The site on this tautomerase from Gammaproteobacteria posed a problem of mixed chemistry. Its helices and neighbouring loops set isoleucines among charged and polar side chains, so a nanobody had to cover greasy patches without stranding a charge or an unpaired hydrogen-bonding group. Every structure and binding outcome described here was computed rather than measured.

Target sequence: MPFTRIALSKERFETVHAKISIILQQCLEEHFDVPTEDCFQMFDIFEPQQIKFNSYYPNLTQGRSESGILFHIFAGKTRSHAQKRALYRALNQRLTHEITISAEDIMVIIQFNNVEDWSFSSGLSAKDL

Starting nanobody: EVQLVESGGGLVQAGGSLRLSCAASGFTVSGEVMTWYRQAPGKEREWVAAIDTIGSTRYADSVKGRFTISRDNSKNTVYLQMNSLKPEDTAVYYCNVLIALGPTRGRHYWGQGTQVTVSS

Modelled complex:
């Protein structure tokens, strides 16, 4: 059920989007109670001037670069703080190890709603499936 | 078939140097992020270094300044130059790659490893 928007630079998309997709999906399946193959991902490509992030909030030392990635995850059922912590940690570790990105360039925002807030197709509520 | 073969390990005195090689087949190293990991007896596998498709490198804090990852695309080989070796660097060293098998499927491939032993 989770749907994720992944905001990144054109260069990142062209070089590593497949690895990002694999890593994200594996982290969701392992740490976030996501069934195998339950995958909805959308890549949003941006130019540097389209992004206005604070460079150092909350306590960054190197600061955010123009090559940062935002994961905006929507889920129709809540998860515990422990599951969210595990997801944040795993995603950051996997990405920094496997696509050579700074830990400080990875941002994750999770937004929870209800199953009735989803219509996957055909005008049907996900709650009625 | 994707294969990775590490070589170049051995016994060396503290302060010495070694160069590890990871020969790859079944894919092109310049098209992938290539990584080195190590595992000491009784410890968990530890990430060491990575090189991406444009040559950017990253290192674990414990090896930064002493180890250098590089590649030779003509030989389809990745290297780990290890200088100023310490007894703490004693481990089996593995190279690794994540290969996409489908839109959201991938597999990690590992070599069999090469032993590095640093005596004091």
């Amino acid at each position: 059920m989770p749907f994720t928007r992944i905001a990144l630079s054109k260069e990142r998309f062209e070089t590593v989007h497949a690895k990002i997709s694999i890593i994200l999906q594996q982290c969701l399946e392992e740490h976030f109670d996501v069934p195998t193959e339950d995958c909805f991902q959308m890549f949003d490509i941006f130019e540097p001037q389209q992004i206005k992030f604070n460079s150092y909030y909350p306590n960054l030392t190197q600061g955010r670069s123009e090559s940062g990635i935002l994961f905006h995850i929507f889920a129709g059922k809540t998860r515990s703080h422990a599951q969210k912590r595990a997801l944040y940690r795993a995603l950051n570790q996997r990405l920094t190890h496997e696509i050579t990105i700074s830990a400080e360039d990875i941002m994750v925002i999770i937004q929870f709603n209800n199953v009735e807030d989803w219509s996957f197709s055909s005008g049907l509520s996900a709650k009625d499936l | 078939e994707v294969q990775l073969v590490e070589s170049g390990g051995g016994l060396v005195q503290a302060g010495g140097s070694l160069r590890l090689s990871c020969a790859a087949s079944g894919f092109t190293v310049s098209g992938e992020v290539m990584t080195w990991y190590r595992q000491a007896p009784g410890k968990e596998r530890e990430w060491v270094a990575a090189i991406d498709t444009i040559g950017s490198t990253r290192y674990a804090d414990s090896v930064k300044g002493r180890f250098t990852i590089s590649r030779d695309n003509s030989k389809n080989t990745v290297y780990l130059q290890m200088n100023s070796l310490k007894p703490e660097d004693t481990a089996v060293y593995y190279c690794n790659v994540l290969i996409a098998l489908g839109p959201t499927r991938g597999r990690h491939y590992w070599g069999q490893g090469t032993q590095v032993t640093v005596s004091s």

Numbering runs sequentially along each chain rather than by an antibody scheme. In the starting model, the nanobody's CDR1 formed a salt bridge from Glu32 to target Lys19, while its Val33 packed against target Lys19, Glu98 and Ile99. Framework Trp47 lay on target His97, and CDR2 covered target Thr100. CDR3 reached target Ile22, Gln25 and Cys39. Each trial was compared with the parent sequence, the best design up to that point.

The first trial made four replacements in the nanobody, D52Y, S56K, L98F and A100V, and the predicted outcome was a steep decline in binding. In the parent, Asp52 had hydrogen-bonded to target Thr100, and Leu98 had packed on target Ile22 while its backbone bonded to target Lys19. The other two positions barely reached the target. The variant could not be placed reliably, so crowding by the two aromatic rings is only a plausible explanation.

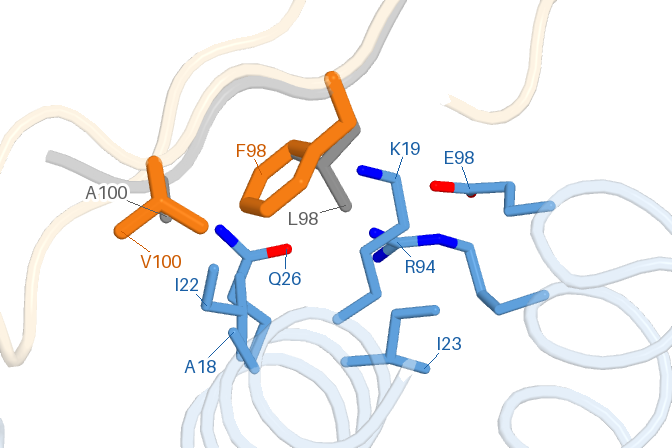
L98F and A100V laid onto the parent's pose near target Ala18, Lys19 and Ile22, with old side chains gray, new ones orange and target residues blue. In every panel, a dashed line is a polar contact in that particular model; the text goes by what most predictions agree on, which may be fewer bonds.

With T104E and G106N, both in CDR3, the binding outlook was likely negative. Thr104 had rested against target Gln25 and Cys39, while Gly106 skimmed target Ile22 and Gln26. No dependable pose emerged. A carboxylate may have been unwelcome against the cysteine, or the loop may have needed glycine's flexibility.

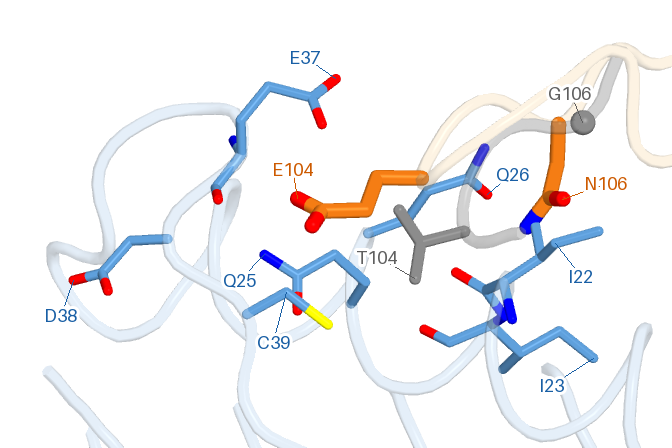
T104E and G106N laid onto the parent's pose beside target Ile22, Gln25, Gln26 and Cys39.

The pair D52V and P103R sharply reduced predicted binding. Valine's side chain could not supply a hydrogen bond to target Thr100 as Asp52 could. Pro103 had only brushed target Ser21, but it may have braced CDR3. With the variant's position uncertain, either replacement could have been responsible.

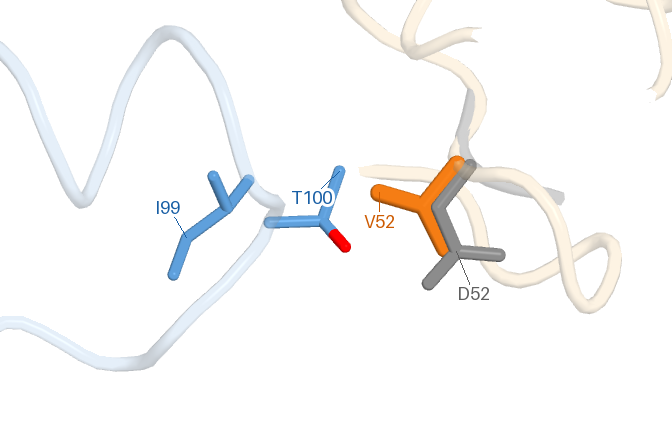
D52V laid onto the parent's pose next to target Ile99 and Thr100.

The next trial combined A50D, D52G, R58E and G106N, and the computed result was a large decline. Arg58 in CDR2 had hydrogen-bonded to the backbone of target Thr96 and Ile101, presumably as a donor, a role glutamate cannot fill. Glycine removed the Asp52 side chain, and A50D put a charge near target His97 and Thr100. These were reasonable suspects, but there was no trustworthy complex in which to check them.

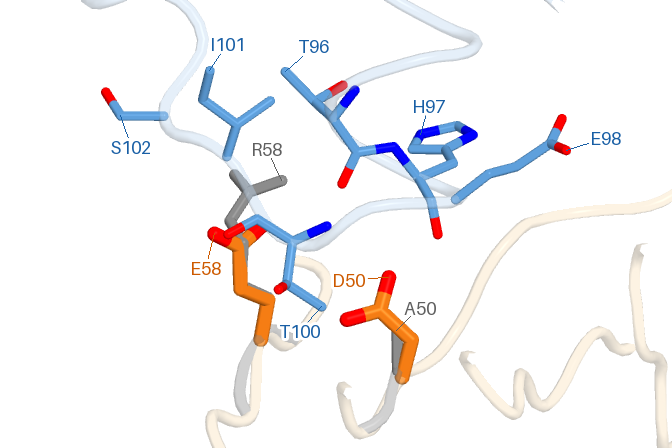
R58E and A50D laid onto the parent's pose near target Thr96, His97, Thr100 and Ile101.

For V33I, S56R, R58N and H108N together, the predicted outlook was unfavourable. Val33 had sat among target Lys19, Glu98 and Ile99, where an extra methyl group might not fit. His108 in CDR3 had hydrogen-bonded to target Glu98, which the shorter asparagine might not reach. The pose was again unreliable, and the four effects could not be separated.

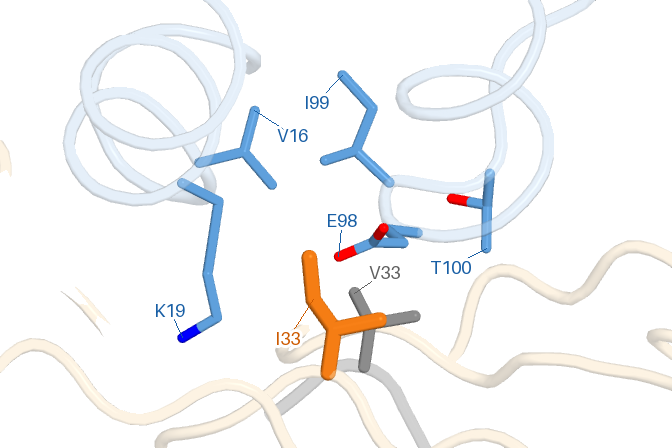
V33I with target Lys19, Glu98 and Ile99.

Introducing A50Q, I54L, L98P and T104S greatly weakened modelled binding. Proline lacks an amide hydrogen and restricts the backbone, so it may have disrupted both the main-chain bond from Leu98 to target Lys19 and the packing on target Ile22. Serine also gave up a methyl group beside target Gln25 and Cys39. No convincing pose was available to test either idea.

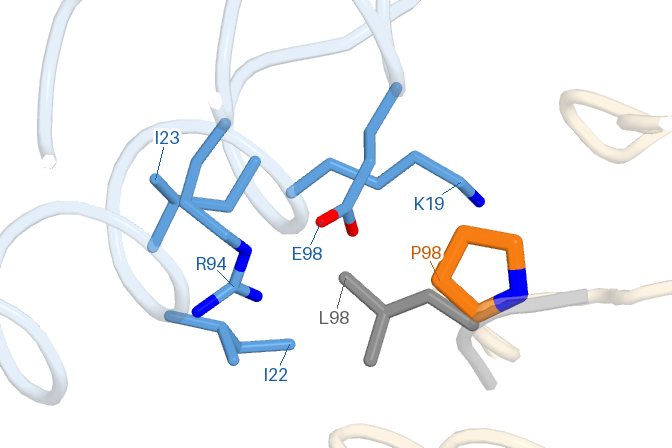
L98P laid onto the parent's pose against target Lys19, Ile22 and Ile23.

The nanobody then received T53S, I54L, R58N and R105M, and the predicted outcome was an improvement. Leu54 packed on target Glu11 and Thr15, where isoleucine had only grazed Glu11. Asn58 kept the hydrogen bond to the backbone of target Thr96 and the packing on target Thr100, though it gave up Ile101. Ser53 and Met105 stayed marginal, near target Thr15 and Ile22 respectively.

Better CDR2 packing may have helped, as may the removal of two positive charges, but no replacement was isolated. I54L and R58N had each appeared in a losing set, which showed how little a grouped result says about one member. All four were carried forward.

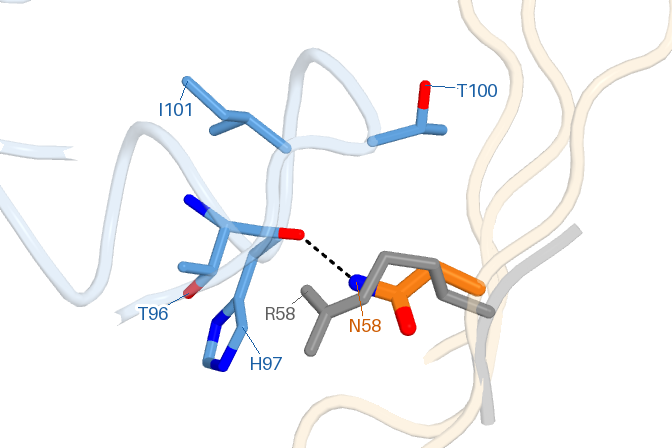
R58N beside target Thr96, Thr100 and Ile101.

With S56H and T104V, the binding outlook was likely positive. Valine has nearly threonine's shape, with a methyl in place of the hydroxyl, and Val104 kept the packing on target Gln25 and Cys39 while adding Ser21. This suggested that the spot rewarded a compact nonpolar group. His56 made only glancing contact with target Glu11 and Thr100, though its contribution could not be excluded. Both entered the parent sequence.

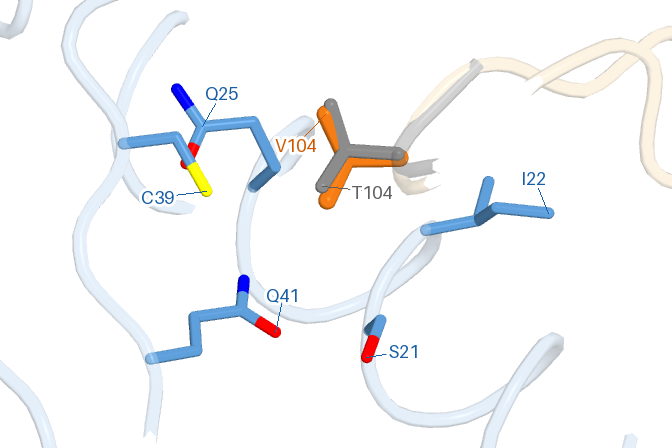
T104V among target Ser21, Gln25 and Cys39.

In this parent, L54V and V104E cut predicted binding severely. Valine shortened the side chain lying on target Glu11 and Thr15, and glutamate put a charge where Val104 had packed on target Ser21, Gln25 and Cys39. The variant had no secure pose. Glutamate at 104 had now featured in two declines, consistent with a cost for burying charge there, although it never came alone.

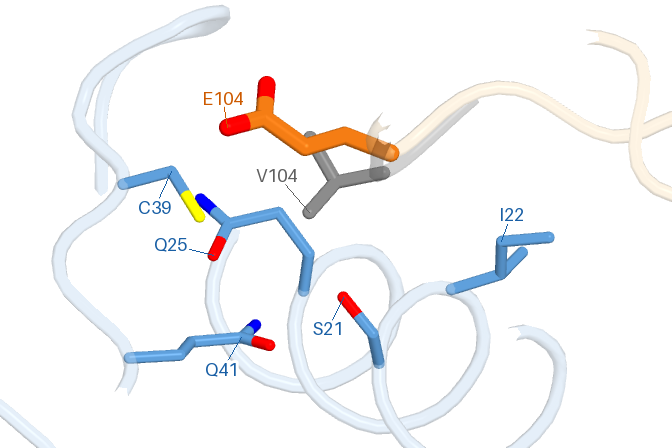
V104E with target Ser21, Gln25 and Cys39.

Another trial paired L98F with V104Y, and the computed outcome was a large decline. Here the model did show what moved. Phe98 retained the backbone bond to target Lys19 and the packing on Ile22, and it also pressed on that lysine, while the nanobody's Val33 lost its own packing there. Tyr104 held on to target Cys39 but lost Ser21 and Gln25. The rings seemed to gain one contact at the expense of the surrounding fit.

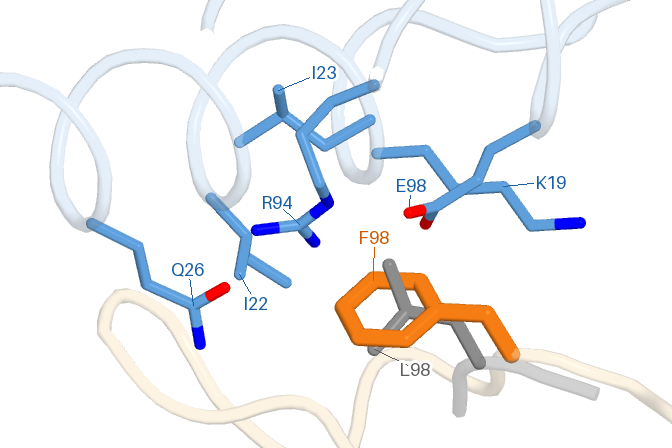
L98F near target Lys19, Ile22 and Ile23.

For D52R and L54F, the predicted outlook was strongly negative. Arginine reversed the charge and greatly lengthened the residue that had bonded to target Thr100. Phenylalanine put a rigid ring where leucine had fitted against target Glu11 and Thr15. CDR2 may have had no room for such bulk, but the complex was too uncertain to show it.

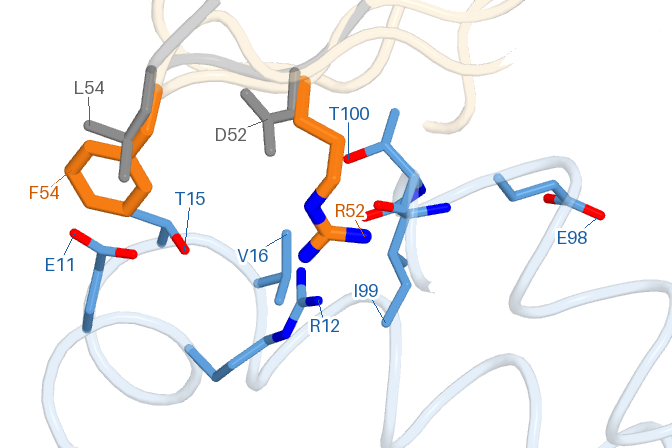
D52R and L54F laid onto the parent's pose near target Glu11, Thr15 and Thr100.

The set V33K, T35S, D52L and V104Y markedly reduced expected binding. Lysine at 33 would have sat next to target Lys19, risking repulsion despite the nearby Glu98. Leucine matched Asp52 roughly in shape but lacked its polar atoms for target Thr100. Tyrosine at 104 returned, and Thr35 had scarcely met target His97. Without a credible pose, the loss could not be apportioned.

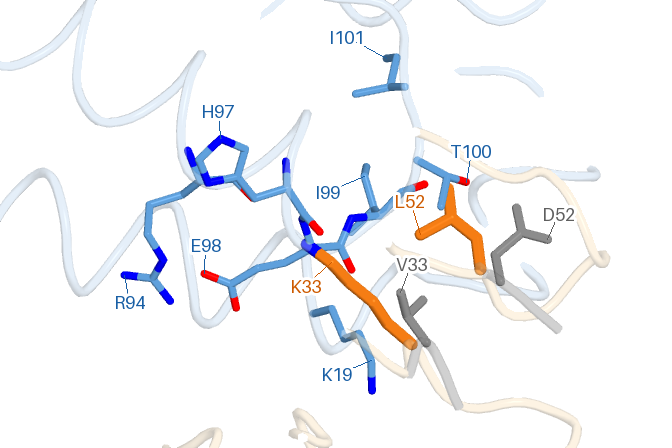
V33K and D52L laid onto the parent's pose beside target Lys19, Glu98, Ile99 and Thr100.

Next came I51M and H108D, for which the prediction was a steep decline and the pose unresolved. In this parent, Ile51 lay only loosely near target Thr100, and His108 near target Arg94 and Glu98, so lost contacts explained little. Aspartate may have been repelled by that glutamate, or methionine may have disturbed the support beneath CDR2.

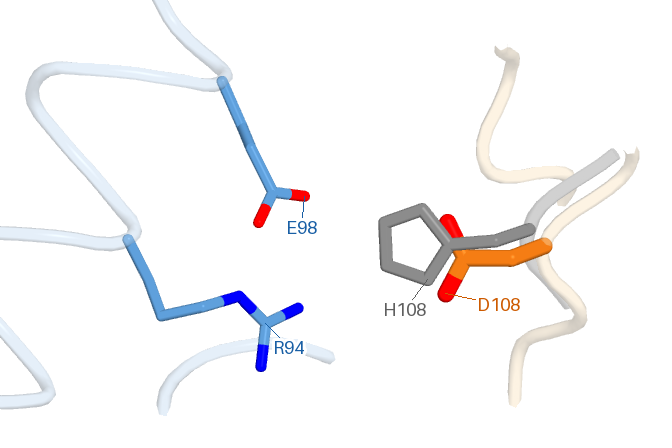
H108D with target Arg94 and Glu98.

With E32G, L54R, T57V and P103E, the binding outlook was likely much poorer. Glycine removed the carboxylate that formed the salt bridge to target Lys19. Arginine at 54 might have paired with target Glu11, but it replaced a leucine that packed well there, and no firm pose supported such a pairing. Thr57 and Pro103 had been peripheral to the interface.

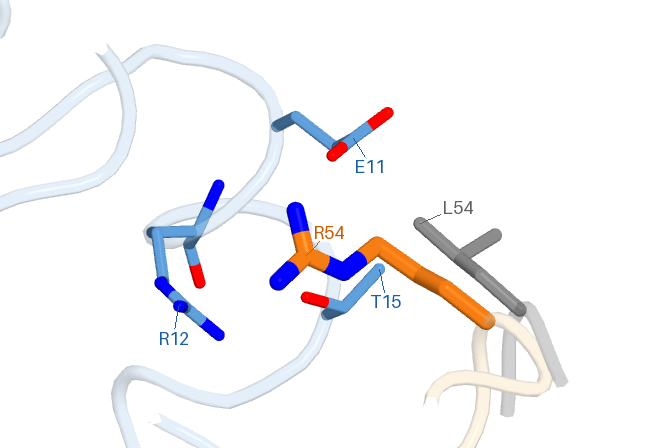
L54R laid onto the parent's pose by target Glu11, Arg12 and Thr15.

Together, S53E, L54M, N58L and L98I lowered modelled binding substantially. Leucine's side chain could not reproduce the hydrogen bond from Asn58 to the backbone of target Thr96. Glutamate added a charge near target Thr15, and the other two replacements reshaped side chains that had packed on target Glu11, Thr15 and Ile22. The binding mode was undefined, leaving the cause open.

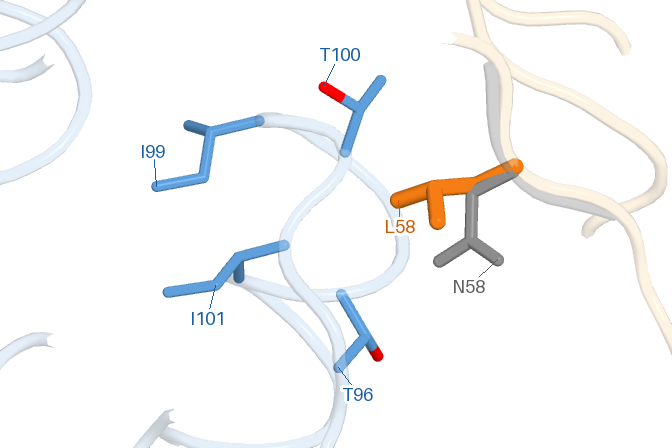
N58L laid onto the parent's pose near target Thr96, Thr100 and Ile101.

The nanobody was then given T35I and L54I, and the predicted outcome was a large improvement. Thr35 in CDR1 had only grazed target His97, whereas Ile35 packed on target Glu98, perhaps using the hydrocarbon stretch of that side chain. Position 54 returned to its original isoleucine, which now packed on target Glu11 and Thr15 just as leucine had. The new contact made T35I the more tempting explanation, but the two were not tested apart. Both were kept.

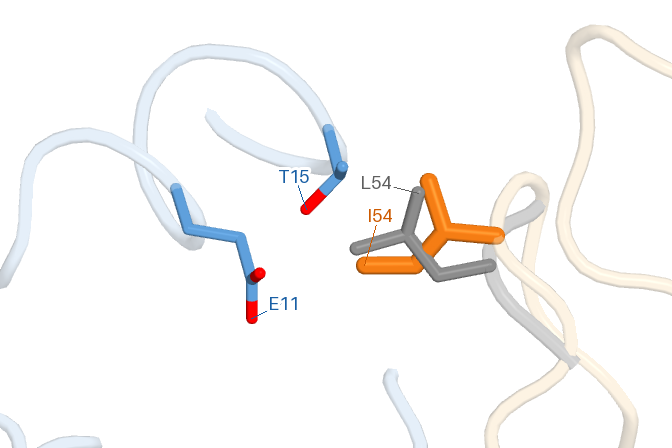
L54I against target Glu11 and Thr15.

That variant was the best overall, with a confidently modelled interface and far better predicted binding than the start. It carried T35I, T53S, S56H, R58N, T104V and R105M.

Final nanobody: EVQLVESGGGLVQAGGSLRLSCAASGFTVSGEVMIWYRQAPGKEREWVAAIDSIGHTNYADSVKGRFTISRDNSKNTVYLQMNSLKPEDTAVYYCNVLIALGPVMGRHYWGQGTQVTVSS

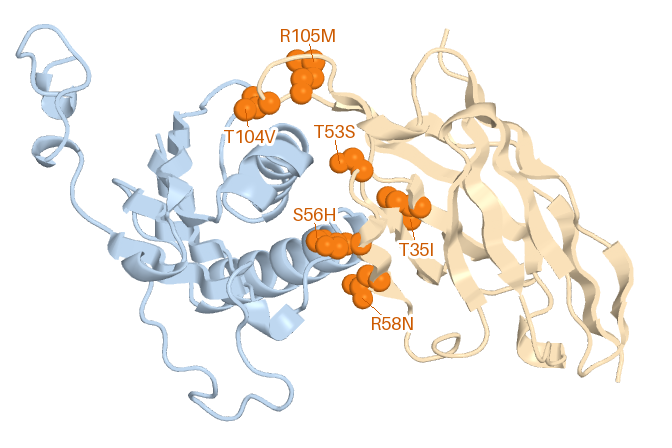
The whole final complex, with the target pale blue, the nanobody pale orange and side chains that differ from the start as orange spheres.

For this target, the predictions favoured a few polar anchors surrounded by modest aliphatic side chains. The nanobody's anchors were Glu32 for target Lys19, Asp52 for target Thr100, Asn58 for the backbone of target Thr96, and His108 for target Arg94 and Glu98. Its Trp47 both packed on target His97 and bonded to that residue's backbone. The favoured packing residues were Val33 against target Lys19, Glu98 and Ile99, Ile35 on target Glu98, and isoleucine or leucine at 54 on target Glu11 and Thr15. In CDR3 they were Val104 on target Gln25 and Cys39, and Leu98 on target Ile22 and Ile23, with its backbone bonded to Lys19.

The predictions disfavoured every variant that replaced Asp52 or Leu98, as well as those with aromatic or charged residues at 54 or 104, aspartate at 108, or glutamate or leucine at 58. Because replacements always came in groups, these are tendencies rather than single-residue rules. Overall, the models favoured keeping the hydrogen-bonding partners and filling the space beside them with compact nonpolar groups.